# Designing a minibinder for a Pseudomonas DUF2188 protein

An exposed β-strand offers backbone hydrogen bonds, but water can satisfy those too. A binder must also fit the surrounding side chains, burying oily surface without stranding charges. That is the problem at our site, a helix and strand of a DUF2188 domain-containing protein from Pseudomonas. All structures and binding effects here are computed, and would need experiments to confirm them.

Target sequence: MNTYRIERTSTGWAMFRARNTRPTIEAFTKEELITMAAELLAGKNASIRIKNTNGTFQELRLQTWREESPDREGQIQETRR

Starting 94-residue minibinder: GLSEFLKKILSKESDKKLEDLIKAGPKKKIEEYDLEVTDKDGKKSKYRVIEEFERKKDKKNRDELDIYFRDLDSKDKKKWGKITYIKYDKELNQ

Folding the sequences together gives this model.
């Protein structure tokens, strides 16, 4: 699983691969950056740690999988309602 | 398709939705709905979405929103995706 962080910068927002100091992608707004991240990471497993301007943190995890049997779908909806 | 869906789900609307669930106070909530998105060419894609909100008891300052999705127009009915939002409410303050 690839790990990323998103932080505010002087010119907008940036996403960095975990330990890198150079951005992987940059955008003017958080929403634009997340859109670019979604396109880059589509179909992949990734974890993104987001540092908001007020100092709070969010984590966004992207996962994909392929269910080979119908019985596995039931475990997602087992406790529905 | 997928990029447009992810853009809509990952927008500030999702952040607001998580905040609203926290204010409403449920310990767990599950919703299911369909979401349609349109690409730049006008082509529409439709997704089945299952959202599960849970306030984690082992860490009373963590709320999770799990978003499961599947492309309804895809012939591959077995491919699922999952987005997990986790919000850490300041309680790491020390």
């Amino acid at each position: 699983m690839n790990t990323y962080r998103i932080e505010r910068t002087s010119t907008g927002w940036a996403m960095f691969r975990a330990r890198n100091t150079r951005p992987t992608i940059e955008a003017f707004t958080k929403e634009e950056l997340i859109t670019m991240a979604a396109e880059l990471l589509a179909g992949k497993n990734a974890s993104i740690r987001i540092k908001n301007t007020n100092g709070t943190f969010q984590e966004l995890r992207l996962q994909t999988w392929r269910e080979e049997s119908p019985d596995r779908e039931g475990q997602i909806q087992e406790t529905r309602r | 398709g997928l990029s447009e869906f992810l853009k809509k789900i990952l927008s500030k609307e999702s952040d607001k939705k998580l905040e609203d669930l926290i204010k409403a106070g449920p310990k767990k909530k599950i919703e299911e709905y369909d979401l349609e998105v349109t690409d730049k060419d006008g082509k529409k894609s439709k997704y089945r979405v299952i959202e599960e909100f849970e306030r984690k008891k082992d860490k009373k300052n963590r709320d999770e929103l799990d978003i499961y999705f599947r492309d309804l127009d895809s012939k591959d009915k077995k491919k699922w995706g999952k987005i997990t939002y986790i919000k850490y409410d300041k309680e790491l303050n020390q």

The binder's fourth strand pairs with the target's strand between F57 and W65, while its first helix lies against the target helix carrying I34, A38 and E39. Each candidate is made from the best design so far, the template, and compared with it.

## 1. K87→R

With K87→R, predicted binding is essentially unchanged. On the binder's fourth strand, lysine only grazes target F57, and arginine, equally positive, only grazes T56 and F57. We keep the template.

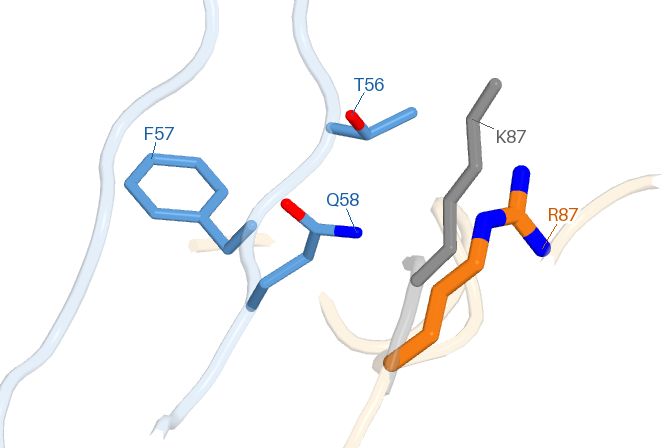
K87→R near target T56, F57 and Q58, with the old side chain gray, the new one orange and target residues blue. These views use one predicted model apiece and draw its polar contacts as dashes; the discussion ignores those that don't recur across predictions.

## 2. Y85→W

The Y85→W candidate is predicted to bind more tightly and becomes the template. Tyrosine on this strand rests against target L60; tryptophan also reaches I50 and Q58. Its larger ring system probably covers more of this largely hydrophobic patch.

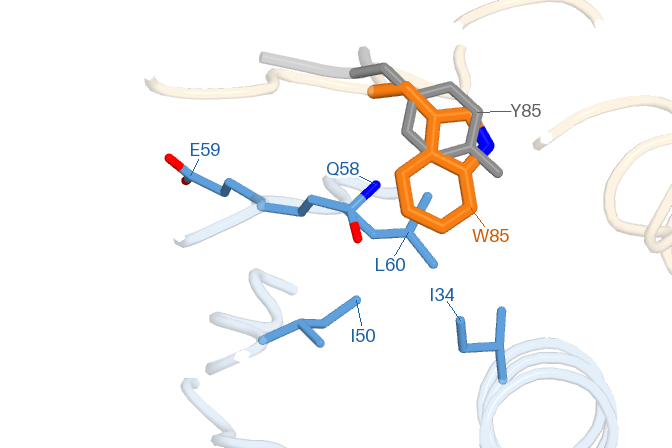
Y85→W with target I34, I50, Q58, E59 and L60.

## 3. S3→D and L10→Q

Together, S3→D and L10→Q weaken predicted binding, so we discard them. Both lie in the binder's first helix, where position 3 stays marginal. Leucine nestles against target I34 and L60, whereas glutamine merely brushes I34 and T35. Lost hydrophobic contact is plausible, though we cannot separate the mutations.

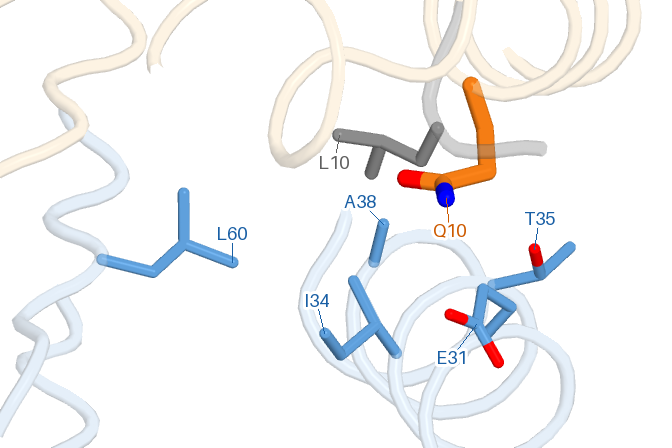
L10→Q with target E31, I34, T35, A38 and L60.

## 4. S11→V and G81→Y

Combining S11→V and G81→Y makes little predicted difference, and the template stays. In the helix, valine meets target E31 where serine had no steady partner. On the strand, tyrosine skims more surface than glycine without settling. Meanwhile, binder K7 loses its salt bridge to target E39.

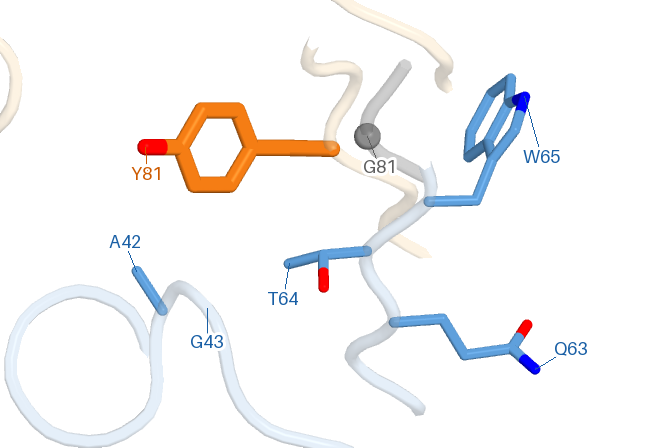
G81→Y with target A42, G43, Q63, T64 and W65.

## 5. L10→I and E31→N

The binder mutations L10→I and E31→N leave predicted binding about level, and neither is kept. Isoleucine retains target L60 but lets go of I34, suggesting that another hydrophobic shape is tolerable. Binder position 31, in the first strand, has no steady target contact either way.

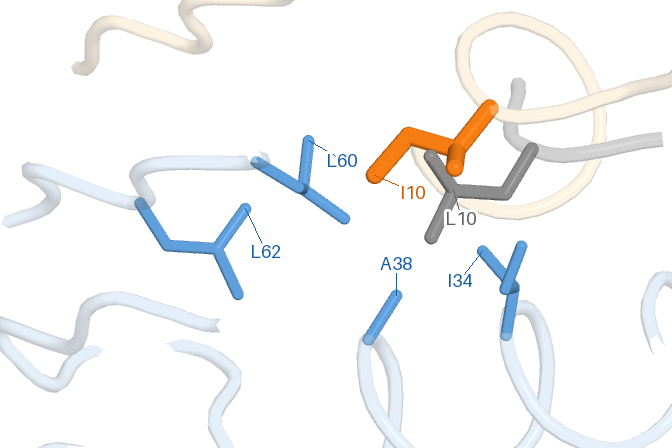
L10→I with target I34, A38, L60 and L62.

## 6. L10→Q and E32→D

A candidate carrying L10→Q and E32→D is predicted to bind more weakly and is dropped. Glutamine keeps target I34 but loses L60, while first-strand position 32 stays off the interface. Both glutamine candidates lose L60 and isoleucine does not, which suggests that contact matters, although each carries a second mutation.

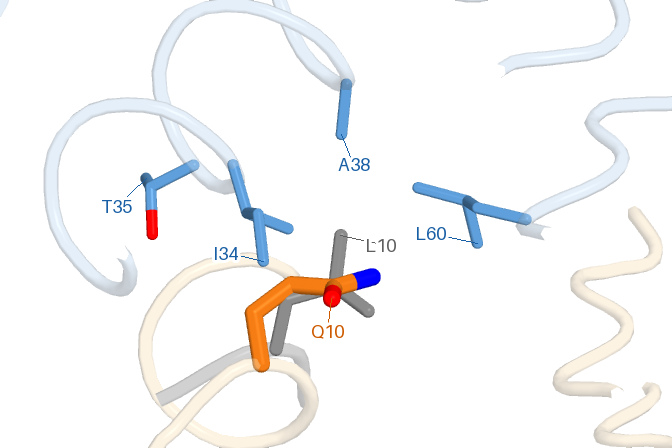
L10→Q with target I34, T35, A38 and L60.

## 7. E32→P and Y68→R

With E32→P and Y68→R, we predict much weaker binding and reject both. Tyrosine on the binder's third strand lies against target W65, which arginine hardly reaches. The binder shifts, losing contacts with target L60 and L62. Either the missing aromatic ring or proline disrupting the first strand could be responsible.

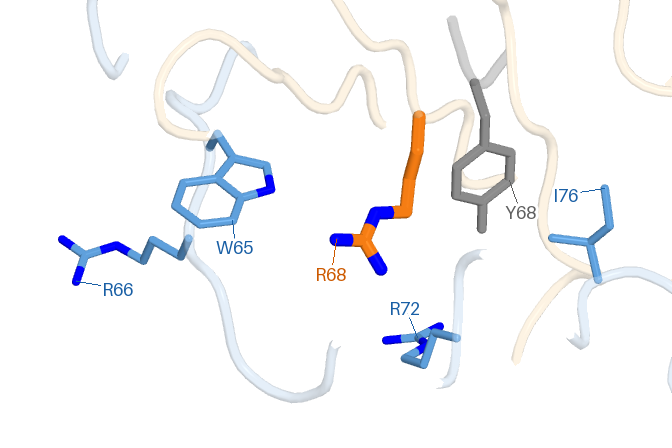
Y68→R with target W65, R66, R72 and I76.

## 8. S3→L and K7→Y

The pair S3→L and K7→Y is predicted to bind more tightly, giving a new template. Serine only grazed target E39; leucine rests against both T35 and E39. Tyrosine keeps lysine's contact with T35 but gives up the E39 salt bridge. Added nonpolar contact between the helices may outweigh that exposed ion pair.

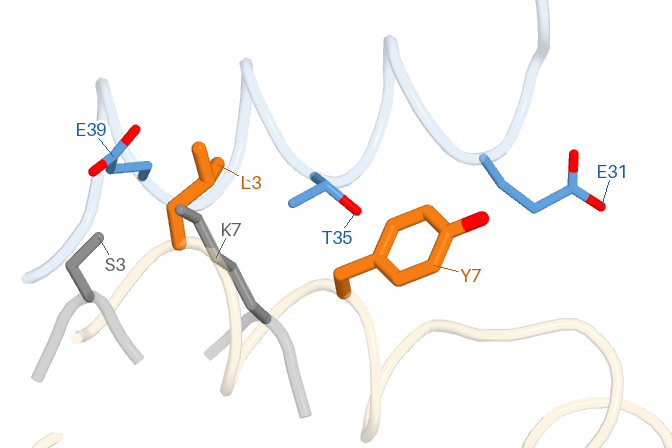
S3→L and K7→Y with target E31, T35 and E39.

## 9. D15→E

On its own, D15→E gives weaker predicted binding, and the template stands. The longer helix side chain keeps the hydrogen bond to target Q58 and adds a salt bridge to K30. However, binder L3 loses target T35, and binder K87 loses Q58. Those losses may outweigh the bridge.

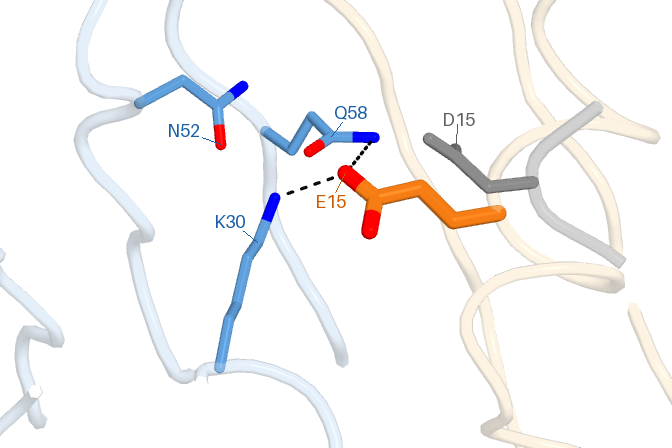
D15→E with target K30, N52 and Q58.

## 10. P26→E and G81→Y

We set aside P26→E with G81→Y, which is predicted to bind more weakly. Loop position 26 has no steady target contact either way. Tyrosine reaches target A42 and G43, where glycine only brushed W65, but the binder shifts and its contacts around W65 rearrange. The contacts do not single out a cause.

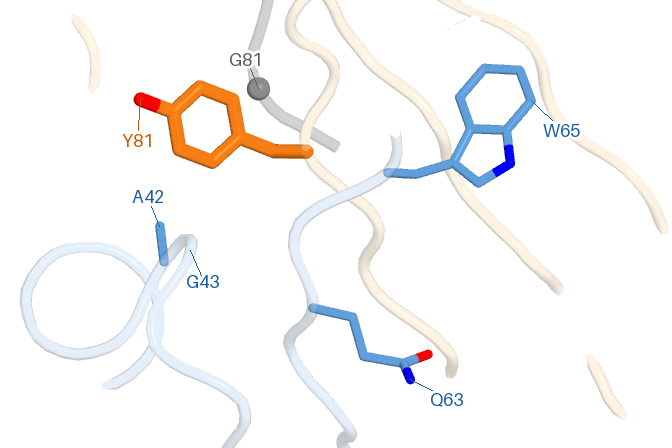
G81→Y with target A42, G43, Q63 and W65.

## 11. D15→E and R48→H

Pairing D15→E with R48→H is predicted to bind much more tightly, and this becomes the template. Glutamate again holds target Q58 and adds K30. The binder repositions: its L3 leaves target T35 and E39, its E4 meets A42, and its Y7 meets A42 and G43.

Since D15→E alone weakened predicted binding, R48→H makes the difference in this background. Neither residue at this second-strand position steadily touches the target, so the effect is presumably indirect.

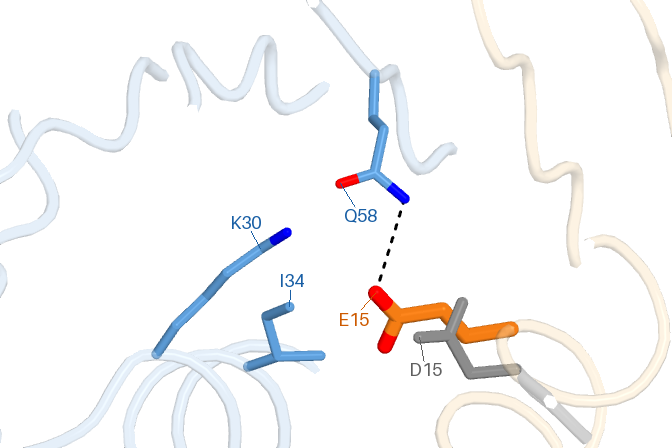
D15→E with target K30, I34 and Q58, the old binder laid onto the new pose.

## 12. K28→H and K82→H

Predicted binding becomes much weaker with K28→H and K82→H, so neither stays. First-strand position 28 is off the interface. Histidine at 82 keeps the backbone pairing with target Q63, adds another hydrogen bond there and meets W65. Yet the binder moves, and its E4 and Y7 leave target A42, perhaps outweighing those local gains.

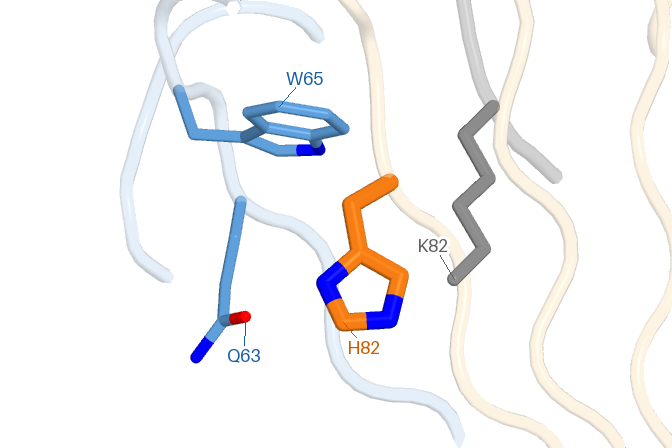
K82→H with target Q63 and W65.

## 13. K8→R

The single mutation K8→R is predicted to bind far more weakly and is rejected. Lysine in the helix lies along target T35 and E39; arginine finds no steady partner. The binder shifts, and its Y7 leaves target A42 and G43. With charge conserved, side-chain shape seems to matter.

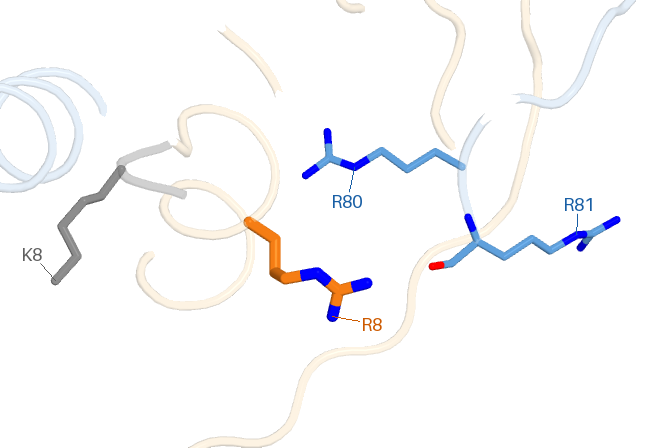
K8→R with target R80 and R81, the old binder laid onto the new pose.

## 14. K12→H and W85→F

For K12→H with W85→F, the prediction is much weaker binding, and we keep the template. Histidine in the helix loses lysine's salt bridge to target E31. Tryptophan spans target I34, I50, Q58, E59 and L60, but the smaller phenylalanine retains only L60. The binder also shifts, and either loss could contribute.

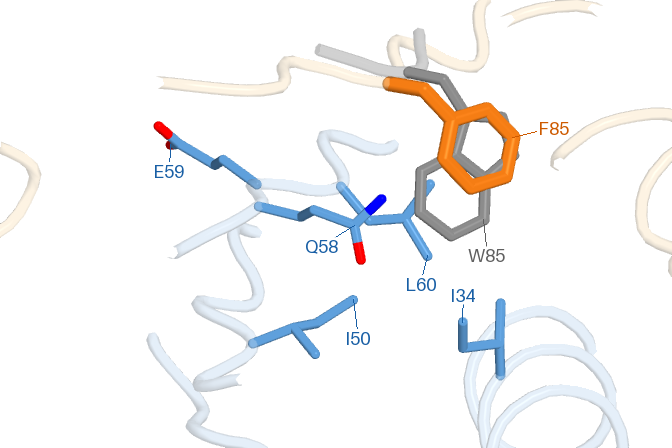
W85→F with target I34, I50, Q58, E59 and L60.

## 15. S11→V and G81→Y

On the current template, S11→V and G81→Y are predicted to bind more tightly, and we carry both forward. Valine settles against target A38 and L60, which serine only skimmed. Tyrosine reaches target G43 and T64, where glycine merely grazed Q63. This pair was neutral in candidate 4; the repositioned helix probably now offers valine a hydrophobic seat.

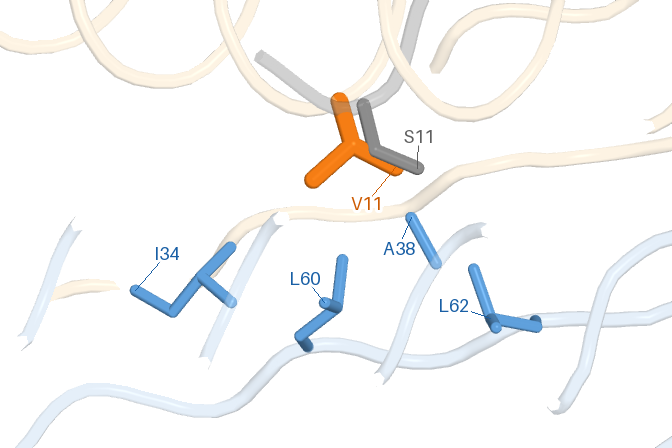
S11→V with target I34, A38, L60 and L62.

## 16. K87→R

This time K87→R is predicted to bind far more weakly, and we discard it. Lysine brushes target F57 and Q58, arginine only F57, which explains little. The binder does shift, pulling its E4 from target E39 and A42 and its Y7 from A38. A mutation's effect can depend on the template.

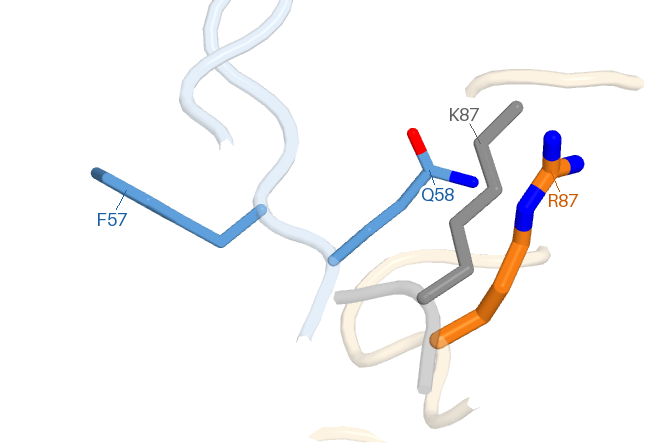
K87→R with target F57 and Q58.

## 17. D76→E and K82→R

Much weaker binding is predicted for D76→E with K82→R, so the template stays. Glutamate in the loop loses aspartate's salt bridge to target R66. Arginine keeps the backbone pairing with target Q63 but loses lysine's contact with W65, and the binder shifts. Both mutations preserve charge, so geometry is the likelier problem.

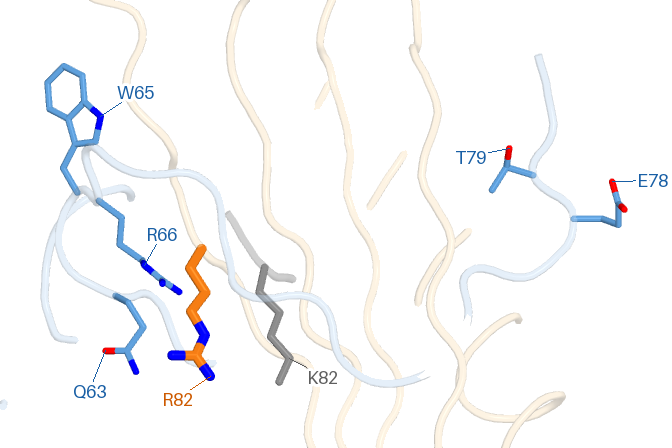
K82→R with target Q63, W65, R66, E78 and T79.

## What this target wants

The best design is candidate 15, carrying S3→L, K7→Y, S11→V, D15→E, R48→H, G81→Y and Y85→W. It is predicted to bind much more tightly than the start, with a confidently modelled interface.

Final sequence: GLLEFLYKILVKESEKKLEDLIKAGPKKKIEEYDLEVTDKDGKKSKYHVIEEFERKKDKKNRDELDIYFRDLDSKDKKKWYKITWIKYDKELNQ

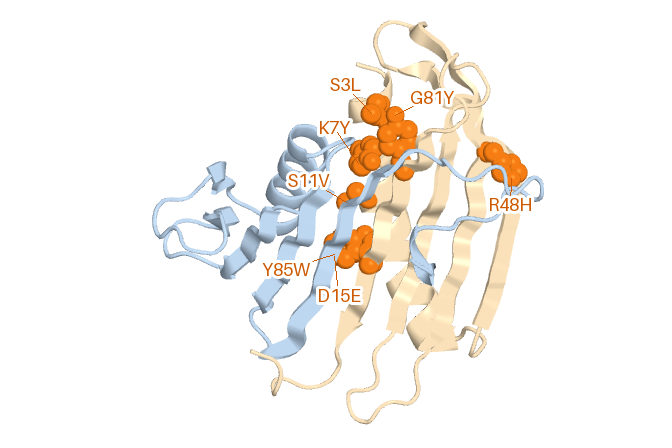
The final complex, with the target pale blue, the binder pale orange and side chains that differ from the start as orange spheres.

The predictions favor a paired strand supported by hydrophobic contact. Binder W80, K82, T84, I86 and Y88 make backbone hydrogen bonds to target W65, Q63, R61, E59 and F57. The clearest side-chain preference is tryptophan at binder position 85, covering target I34, I50 and L60. Binder Y68 and W80 supply aromatic rings against target W65.

In the binder's helix, the favored arrangement puts tyrosine at 7 against target A38, A42 and G43, a small hydrophobic residue at 11 against A38 and L60, and lysine at 8 along T35 and E39. Around this core, binder K12, E15 and D76 pair with target E31, K30 and R66. Binder E15 helps only in the tested combination with H48, and Y81 only alongside V11 on the later template.

The predictions argue against arginine at binder position 8 or, in the final design, 87. With less certainty, because the mutations came in pairs, they disfavor glutamine at 10, a smaller ring at 85, arginine at 68 and replacing K82. Above all, they favor keeping the helix seated: after candidate 11, every large predicted loss comes with a shift of the binder, even when the mutation looks conservative.